Supplementary note: stepwise redesign of a two-helix minibinder against a DUF4377 domain-containing protein

Target, a DUF4377 domain-containing protein from Flavobacteriales: MMKIKHIFIASFILLNFSCSNDNENSMNSMLWIDSERVSCIDVGEQTCYRIQENDVINENDWLLFYDGIEGFDEQYETGYTYKISVTKIKLKNPPADGSSIQYKLNKILSKELDE
Starting binder, 78 residues: SLVFLLVFLLVLFKKLRKMYKFFQKVQQQQQRQRQQNAGRQQKKQQRQLRRILRRMKRQIRRTRRKIRRVQQIMLRLQ

The predicted pose of the binder on its target:
């Protein structure tokens, strides 16, 4: 009885110490999402998010973001500035005219109404 | 002007994409024929088509990056 419990505890500790940290195909990042999307051109005419990766928003640093964000696109509301956590997934064989990275929403960290 | 450059890159991108899709269809058709008639000559043609497709994929991706760069510059000039 006690030997079996110690074996389980040791195995559980070893599993936690040996937890693989290999996420070579995926990576978490934080994005600021502007309250307005803008017209942009990638494969054709579309709308783009405006994003920043800065810790604090700098109004001169907005960049066009041409990709969709799975899980976020459906709930994005114009007029709100968002801070979100996303996972980047590198596609193994991406289309020639498409993105090599898929973005998936992890969590909305903040949603603030922008006037 | 940046507008003329953007239009040129968009036309080039569309042309490259159309050609890529055409050669991709040719490659798929050759793969079906190769499964029926295995021959050294068809293997050489298959390798040549793969090389062409890889070069075109790189050119499409370079052109797409140039388009994105021009748009970022135009955003900054606002």
């Amino acid at each position: 009885m006690m030997k079996i419990k110690h074996i389980f505890i040791a195995s559980f500790i070893l599993l936690n110490f040996s937890c693989s940290n290999d996420n070579e195909n995926s990576m978490n990042s934080m994005l600021w999402i502007d309250s307005e999307r803008v017209s942009c051109i990638d494969v054709g005419e579309q709308t783009c998010y405006r994003i920043q990766e800065n810790d604090v928003i700098n109004e001169n640093d907005w960049l066009l973001f041409y990709d969709g964000i799975e899980g976020f696109d459906e709930q994005y509301e114009t007029g709100y500035t968002y801070k979100i956590s996303v996972t980047k997934i590198k596609l193994k064989n991406p289309p020639a005219d498409g993105s090599s990275i898929q973005y998936k929403l992890n969590k909305i960290l903040s949603k603030e109404l922008d006037e | 002007s940046l507008v003329f450059l953007l239009v040129f890159l968009l036309v080039l991108f569309k042309k490259l994409r159309k050609m890529y899709k055409f050669f991709q269809k040719v490659q798929q058709q050759q793969q079906r024929q190769r499964q029926q008639n295995a021959g050294r000559q068809q293997k050489k043609q298959q390798r040549q088509l793969r090389r062409i497709l890889r070069r075109m994929k790189r050119q499409i991706r370079r052109t797409r990056r140039k388009i994105r760069r021009v748009q970022q510059i135009m955003l900054r000039l606002q």

The site on the target combined strand residues (C40, I41, R50, L63 and L64) with loop residues in three stretches: D42 to G44, N60 to W62 with nearby Y66, and N93 to S100. It therefore offered greasy patches at I41, L63 and L64, acidic side chains at D42 and D97, and many exposed backbone groups. The structures and the changes in binding described here all came from a prediction model; nothing was measured in the laboratory.

The starting binder met this surface with two helices. On helix 1, L10 packed on target I41, F13 on V43 and D97, and Y20 on A96, while R17 formed a salt bridge with D97. On helix 2, K57, I60, R61 and R64 covered the loop from N93 to G98. R64 and R68 both formed salt bridges with target D42, Q71 and Q72 hydrogen-bonded near I41 and L64, L75 packed on L63 and L64, and R76 reached the backbone of N60. In each round, replacements were made in the current best design, called the parent.

Round 1 combined F13A on helix 1 with Q72R on helix 2. F13A and Q72R vs. the parent: weaker predicted binding, so the parent stood. Binder F13 had packed on target V43 and D97, and Q72 had packed on L63 and L64 while hydrogen-bonding to the backbone of L64. Neither new side chain was placed with confidence. Alanine probably left too little surface to replace the phenylalanine ring, though the share owed to each replacement is unknown.

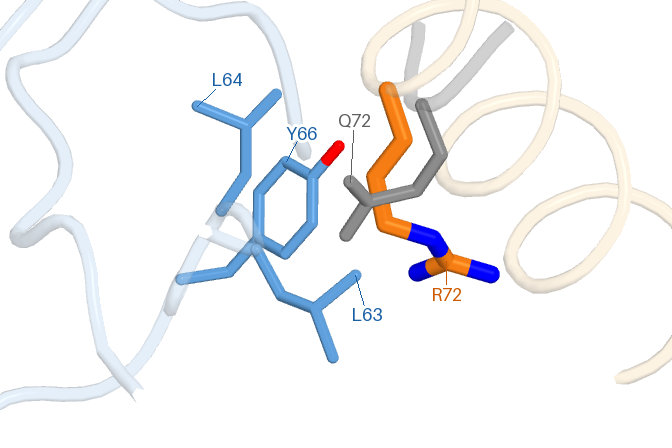
Close-up of Q72R laid onto the earlier pose, with the old side chain in gray, the new one in orange and target residues L63, L64 and Y66 in blue. In every panel, a dashed line is a polar contact in that particular model; the text follows the consensus of the predictions, so the two can differ.

Round 2 combined R17K on helix 1 with Q71V on helix 2. Computed for R17K with Q71V: weaker binding to the target, and the parent was kept. Binder R17 had held target D97 through a salt bridge, and Q71 had hydrogen-bonded to Y66 and to the backbone of I41. The model gave no reliable position for either replacement. Lysine keeps the positive charge, whereas valine cannot hydrogen-bond through its side chain, so the loss at 71 is the easier one to rationalize.

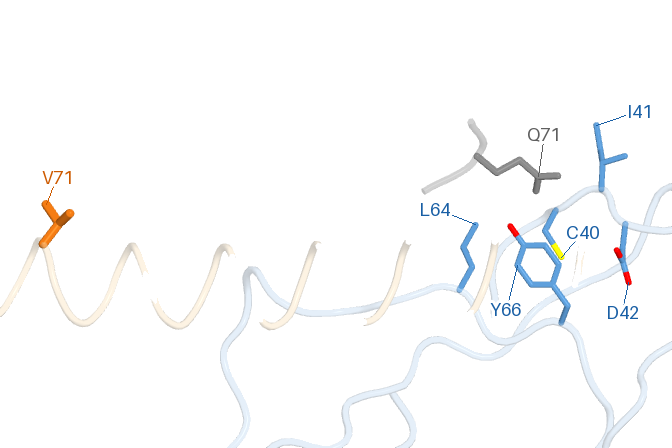
Close-up of Q71V laid onto the earlier pose, with target residues C40, I41, D42, L64 and Y66.

Round 3 paired L6F on helix 1 with R61M on helix 2. If L6F and R61M were applied to the binder, binding was expected to go down, and the pair was dropped. L6 had no steady contact with the target. R61 had packed on target P94 and hydrogen-bonded to the backbone of P95 and G98. The new side chains were not confidently resolved, but methionine has no charge and cannot make those hydrogen bonds, which may account for some of the loss.

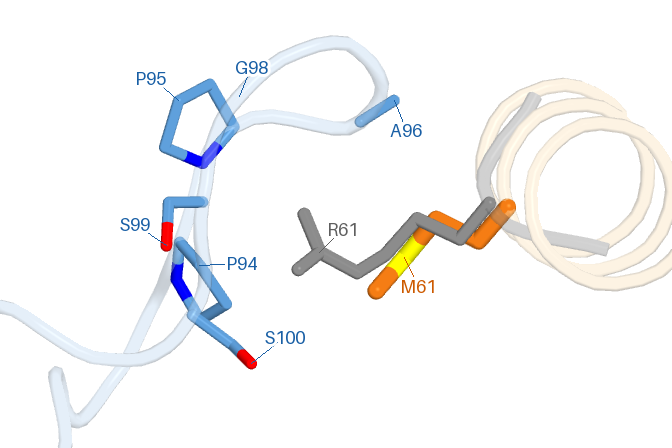
Close-up of R61M, with target residues P94, P95, A96, G98, S99 and S100.

Round 4 paired R17N on helix 1 with Q72M on helix 2. The sequence containing R17N and Q72M was predicted to bind the target more loosely, and the parent again stood. R17 had formed the salt bridge with target D97, and Q72 the hydrogen bond to the backbone of L64. Asparagine is neutral and methionine lacks an amide, so both polar links were probably lost, although neither side chain was modelled with confidence.

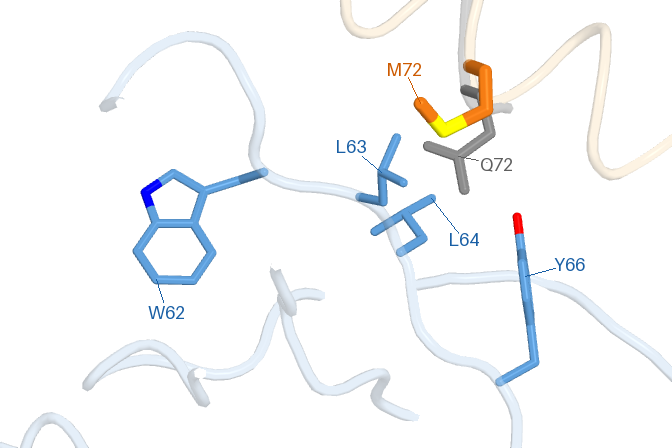
Close-up of Q72M laid onto the earlier pose, with target residues W62, L63, L64 and Y66.

Round 5 joined F23Y on helix 1 to K57Y on helix 2. In the computational screen, F23Y with K57Y was predicted to strengthen binding by a wide margin, and the double variant became the parent. Residue 23 had no steady target contact before or after. At 57, the lysine had hydrogen-bonded to target N93 and to the backbone of P94 and had packed on A96; the tyrosine kept the last two contacts and lost the one to N93. F13 also stopped packing on V43. These contacts do not explain so large a gain, and the two replacements were not separated.

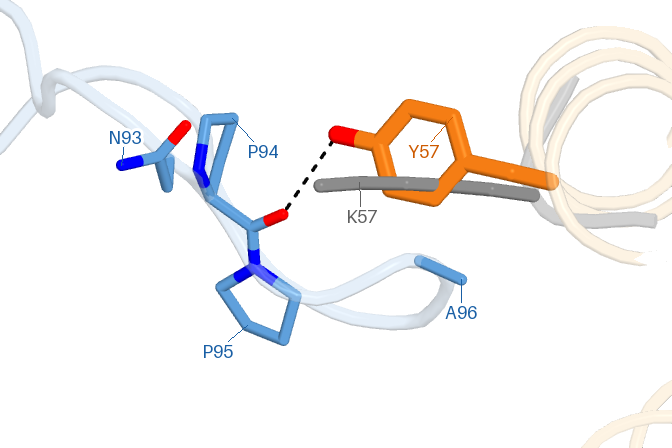
Close-up of K57Y, with target residues N93, P94, P95 and A96.

Round 6 put three replacements into the new parent: V7K and M19E on helix 1, and Y57K, which restored the original lysine on helix 2. When V7K, M19E and Y57K were modelled together, the complex with the target was strongly destabilized, and the parent was retained. V7 and M19 had no steady target contact, while Y57 had packed on A96 and hydrogen-bonded to the backbone of P94. None of the three new side chains had a dependable position. The result could reflect the loss of Y57, the charges placed at two formerly hydrophobic positions, or both.

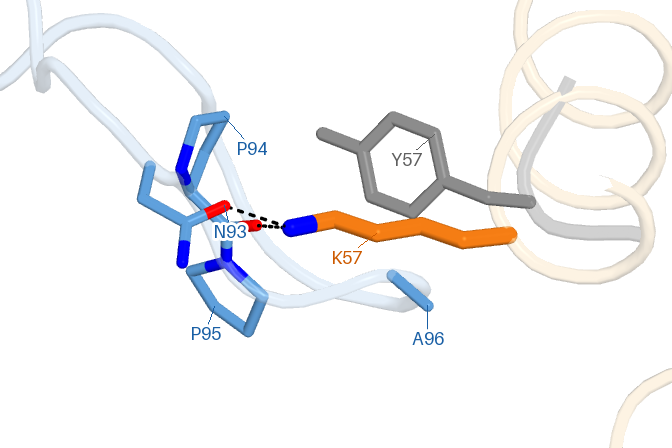
Close-up of Y57K, with target residues N93, P94, P95 and A96.

Round 7 changed two helix 2 residues, R68E and Q72H. R68E and Q72H vs. the parent: far weaker predicted binding, so neither was carried forward. Binder R68 had formed a salt bridge with target D42 and packed on Y66. Q72, in this parent, hydrogen-bonded to the backbone of W62 and L64 and packed on L63. The model settled on no firm pose for either replacement. Glutamate would bring a negative charge towards the negative D42, a likely source of repulsion.

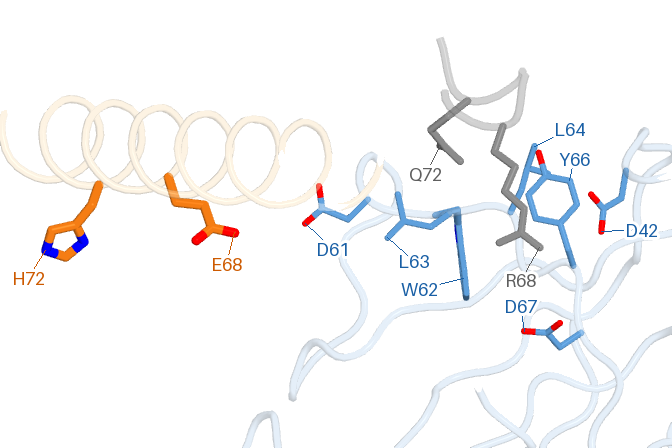
Close-up of Q72H and R68E laid onto the earlier pose, with target residues D42, D61, W62, L63, L64, Y66 and D67.

Round 8 took Q71F and R76N, both on helix 2. Computed for Q71F with R76N: much weaker binding to the target, and the parent stood. Q71 had hydrogen-bonded to target Y66 and to the backbone of I41, whereas R76 made only marginal contact with N60, D61 and L63. With so little at stake at 76, the loss of the glutamine's amide is the more plausible cause. The new side chains themselves were poorly defined.

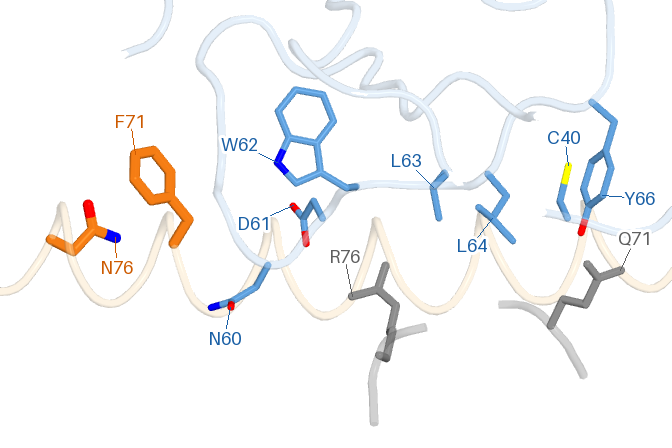
Close-up of Q71F and R76N laid onto the earlier pose, with target residues C40, N60, D61, W62, L63, L64 and Y66.

Round 9 combined R17K on helix 1 with R61I and L75Y on helix 2. If R17K, R61I and L75Y were applied to the binder, binding was expected to go down sharply, and all three were discarded. R17 had bridged to target D97, R61 had hydrogen-bonded to the backbone of P95, A96 and G98, and L75 had packed on L64. No replacement was placed with certainty. Isoleucine cannot make the hydrogen bonds of R61, which may have contributed, but the three effects cannot be told apart.

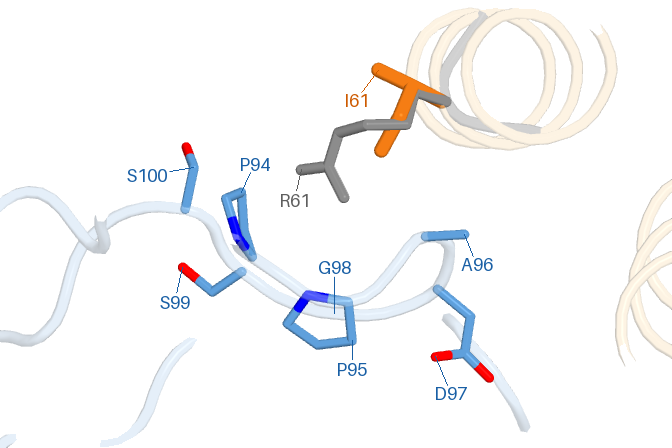
Close-up of R61I laid onto the earlier pose, with target residues P94, P95, A96, D97, G98, S99 and S100.

Round 10 introduced F13Y on helix 1 and R61Y on helix 2. The sequence containing F13Y and R61Y was predicted to bind the target far more loosely, leaving the parent unchanged. F13 had packed on target D97, and R61 had spanned the backbone of P95, A96 and G98. Tyrosine at 61 can still hydrogen-bond, but it is uncharged and has a single hydroxyl, probably too little to replace arginine's several contacts. Neither tyrosine had a trustworthy pose.

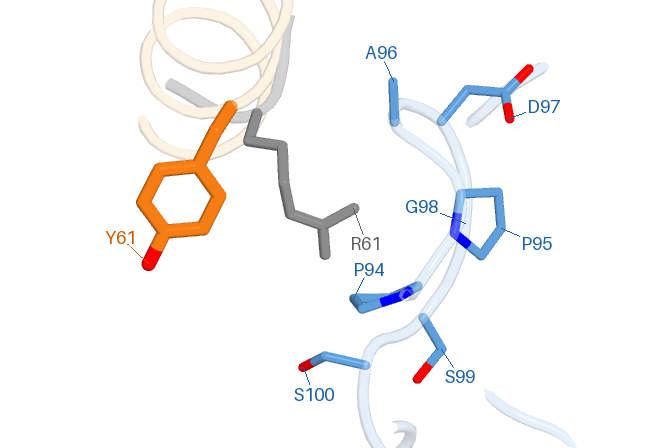
Close-up of R61Y laid onto the earlier pose, with target residues P94, P95, A96, D97, G98, S99 and S100.

Round 11 carried three helix 2 replacements, Y57L, Q71Y and Q72R. In the computational screen, the combination of Y57L, Q71Y and Q72R was predicted to weaken binding greatly, and it was set aside. It altered the Y57 contacts with target P94 and A96, the Q71 hydrogen bonds to Y66 and the I41 backbone, and the Q72 hydrogen bonds to the backbone of W62 and L64. Two amides were removed at once, a reasonable but unproven explanation, since no new side chain was confidently located.

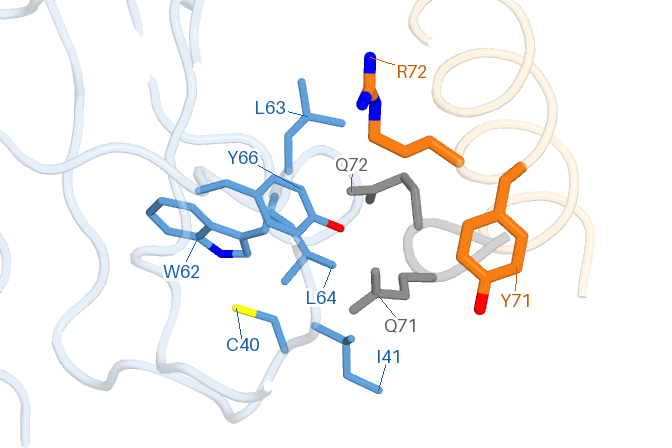
Close-up of Q71Y and Q72R laid onto the earlier pose, with target residues C40, I41, W62, L63, L64 and Y66.

Round 12 paired R17Q on helix 1 with Y57K on helix 2. When R17Q and Y57K were modelled, the complex with the target was strongly destabilized, and the parent was kept. R17 was then the binder's salt-bridge partner for target D97, and Y57 packed on A96. Neutral glutamine cannot form a salt bridge, which may explain part of the drop. The poses of both new residues were uncertain.

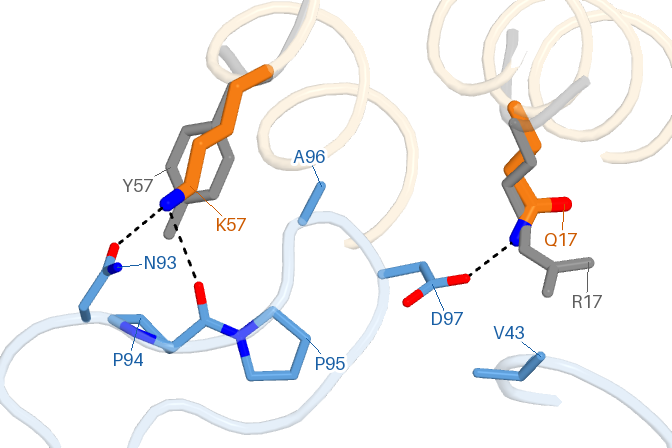
Close-up of Y57K and R17Q, with target residues V43, N93, P94, P95, A96 and D97.

Round 13 made three replacements on helix 2: R61F, R68E and R76Y. R61F, R68E and R76Y vs. the parent: far weaker predicted binding, with nothing carried forward. R61 had hydrogen-bonded along the target loop from P95 to G98, R68 had bridged to D42, and R76 had only a loose hold near N60. Three positive charges were lost and one negative charge was added near an acidic residue, a change likely to be unfavorable. The replacements had no well-defined positions.

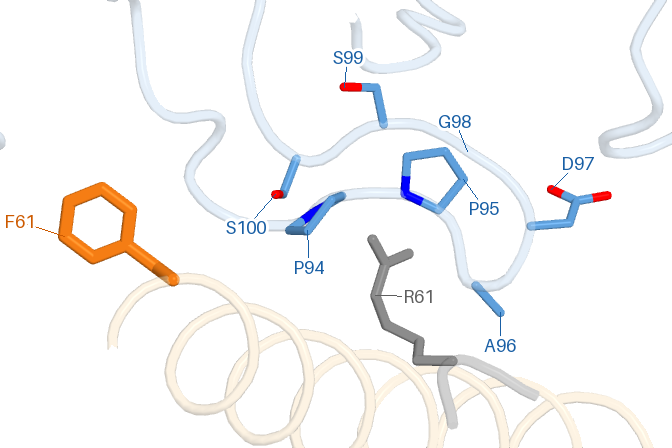
Close-up of R61F laid onto the earlier pose, with target residues P94, P95, A96, D97, G98, S99 and S100.

Round 14 combined F13W on helix 1 with R64A on helix 2. Computed for F13W with R64A: much weaker binding to the target, so the parent remained. F13 had packed on target D97. R64 had done more, with a salt bridge to D42, packing on D97 and G98, and a hydrogen bond to the backbone of G98. Alanine can do none of the polar work, a probable reason for the loss, though the larger tryptophan may also have fitted poorly. Neither was modelled reliably.

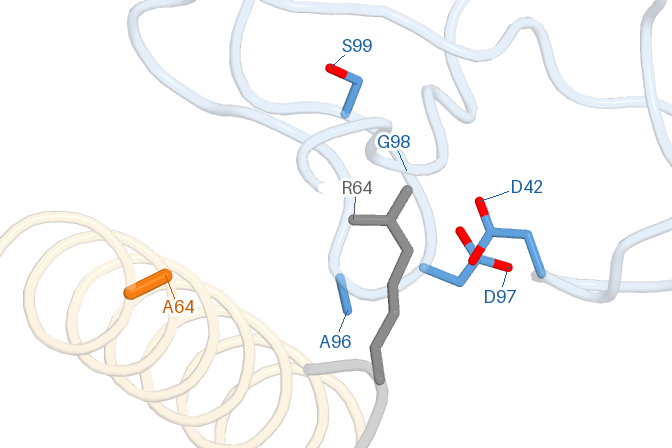
Close-up of R64A laid onto the earlier pose, with target residues D42, A96, D97, G98 and S99.

Round 15 joined Y20R on helix 1 to Q72N on helix 2. If Y20R and Q72N were applied to the binder, binding was expected to go up by a large margin, and the pair defined a new parent. Y20 had packed on target A96; R20 instead formed a salt bridge with D97 and packed on V43. N72 kept the hydrogen bond to the backbone of L64, lost the one to W62, and packed on L64 rather than L63. Around them, F13 moved onto I41 and G44, L16 reached V43, L10 left I41, and R17 let go of D97. The new charge pairing at D97 plausibly helped, but the contribution of Q72N was not isolated.

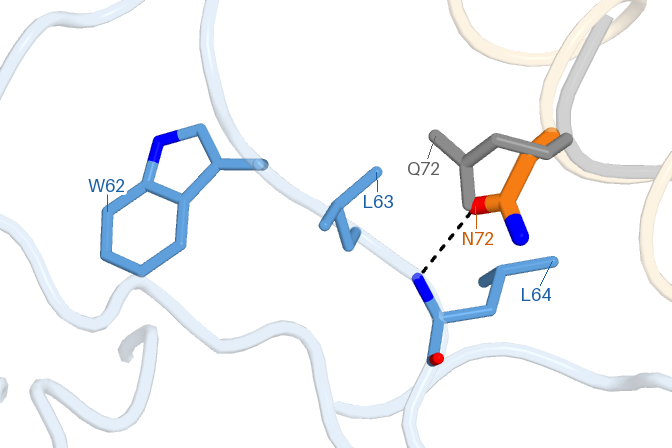
Close-up of Q72N, with target residues W62, L63 and L64.

Round 16 tested L16R on helix 1 with Q71M on helix 2. The sequence containing L16R and Q71M was predicted to bind the target far more loosely, and the parent stood. L16 had just gained its packing on target V43, and Q71 still hydrogen-bonded to Y66 and the I41 backbone. Methionine has no amide to maintain those bonds, and a charged arginine is a doubtful partner for V43. Both new side chains lacked a clear pose.

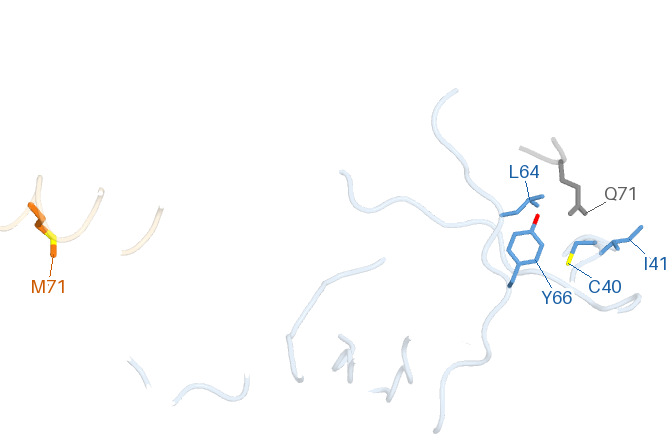
Close-up of Q71M laid onto the earlier pose, with target residues C40, I41, L64 and Y66.

Round 17 tested Q71M again, now with R76Y, both on helix 2. In the computational screen, Q71M with R76Y was predicted to weaken binding greatly, and the parent was retained. In this parent R76 was better engaged than before, with hydrogen bonds to the backbone of target N60 and W62 and packing on D61. The loss of the Q71 amide is again a likely contributor, with the loss of arginine's charge beside D61 a second possibility. Neither replacement was confidently positioned.

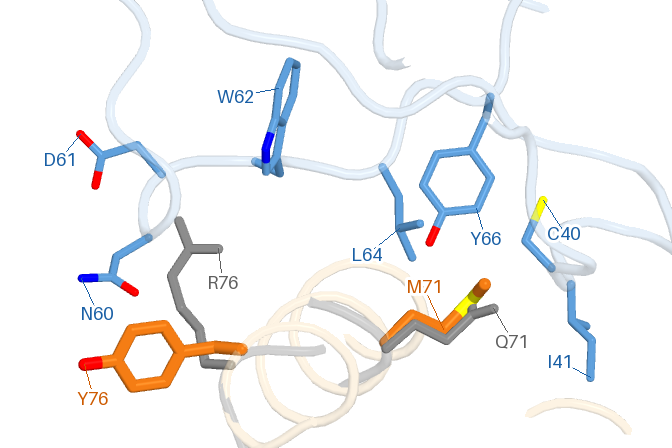
Close-up of Q71M and R76Y laid onto the earlier pose, with target residues C40, I41, N60, D61, W62, L64 and Y66.

Round 18 paired L16K on helix 1 with R68N on helix 2. When L16K and R68N were modelled, the complex with the target was strongly destabilized, and neither replacement was adopted. L16 had packed on target V43, and R68 had bridged to D42 while packing on Y66. Asparagine is neutral and cannot keep the salt bridge, which probably weakened this corner. The model was unsure of both new side chains.

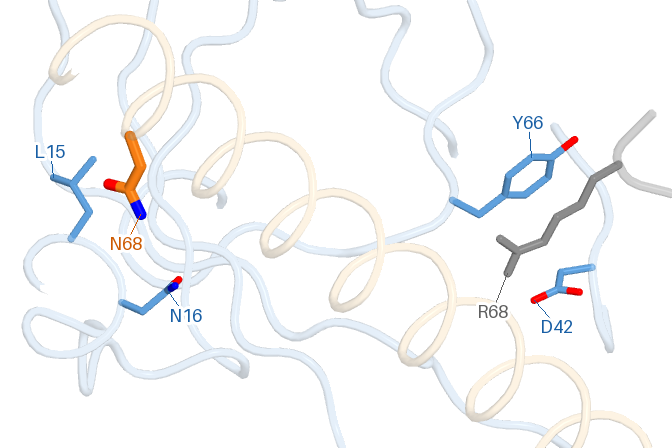
Close-up of R68N laid onto the earlier pose, with target residues L15, N16, D42 and Y66.

Round 19 combined R17Q on helix 1 with Y57K and I67M on helix 2. R17Q, Y57K and I67M vs. the parent: stronger predicted binding, by a clear margin, and the triple variant became the parent. R17 had been without a steady contact since R20 took over target D97; Q17 hydrogen-bonded to the backbone of V43. K57 regained the hydrogen bond to N93 while keeping those to the P94 backbone and the packing on A96, and M67 packed on I41 as I67 had. R61 gained packing on P94, while L16 lost V43 and R76 lost D61. R17Q and Y57K had failed together in round 12, when R17 still held D97, so the changed surroundings may have mattered, as may I67M.

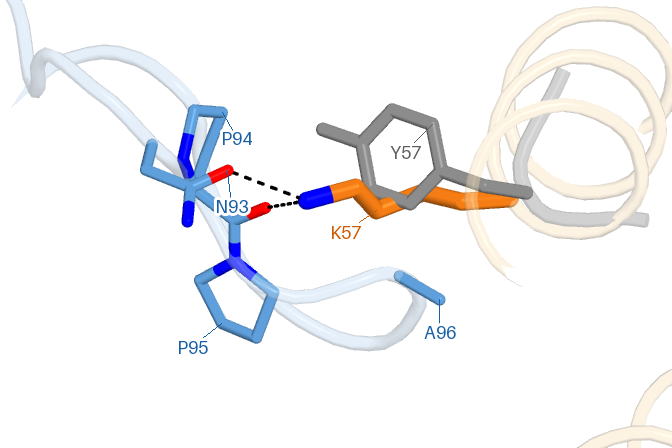
Close-up of Y57K, with target residues N93, P94, P95 and A96.

The product of round 19 was the best design overall, with predicted binding far stronger than that of the starting binder. It differed from the start by R17Q, Y20R, F23Y, I67M and Q72N, with lysine back at position 57.

Final binder: SLVFLLVFLLVLFKKLQKMRKFYQKVQQQQQRQRQQNAGRQQKKQQRQLRRILRRMKRQIRRTRRKMRRVQNIMLRLQ

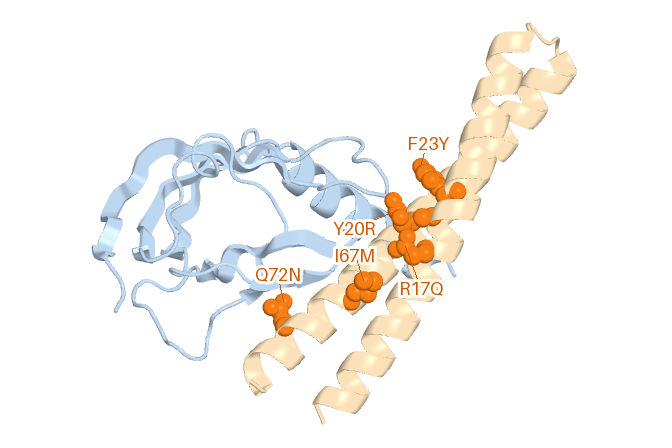
The whole final complex, with the target in pale blue, the binder in pale orange and the side chains that differ from the start as orange spheres.

Taken together, the predictions favor a binder whose helix 2 carries most of the interface through long, polar side chains. Arginine suits positions 61 and 64, where it reaches the target backbone between P95 and G98, and position 68, where, like R64, it pairs with D42. Methionine, isoleucine, tyrosine and phenylalanine all lost at 61, as did alanine at 64 and glutamate or asparagine at 68, although always beside other replacements. Position 71 calls for glutamine, whose amide serves Y66 and the I41 backbone; valine, phenylalanine, tyrosine and methionine all lost there. Position 72 seems to want a short amide, since asparagine came through in a winning pair while arginine, methionine and histidine did not. Leucine at 75 should be kept against L63 and L64.

On helix 1, an arginine at 20 is favored for D97, which appears to free position 17 for a neutral glutamine. Phenylalanine at 13 outlasted alanine, tyrosine and tryptophan, each tested in company. Position 57 accepted lysine or tyrosine depending on the rest of the sequence, so it is best judged in context. The things to avoid are negative charge facing D42, hydrophobic side chains in place of the hydrogen-bonding residues at 61 and 71, and, more tentatively, positive charge at 16 near V43.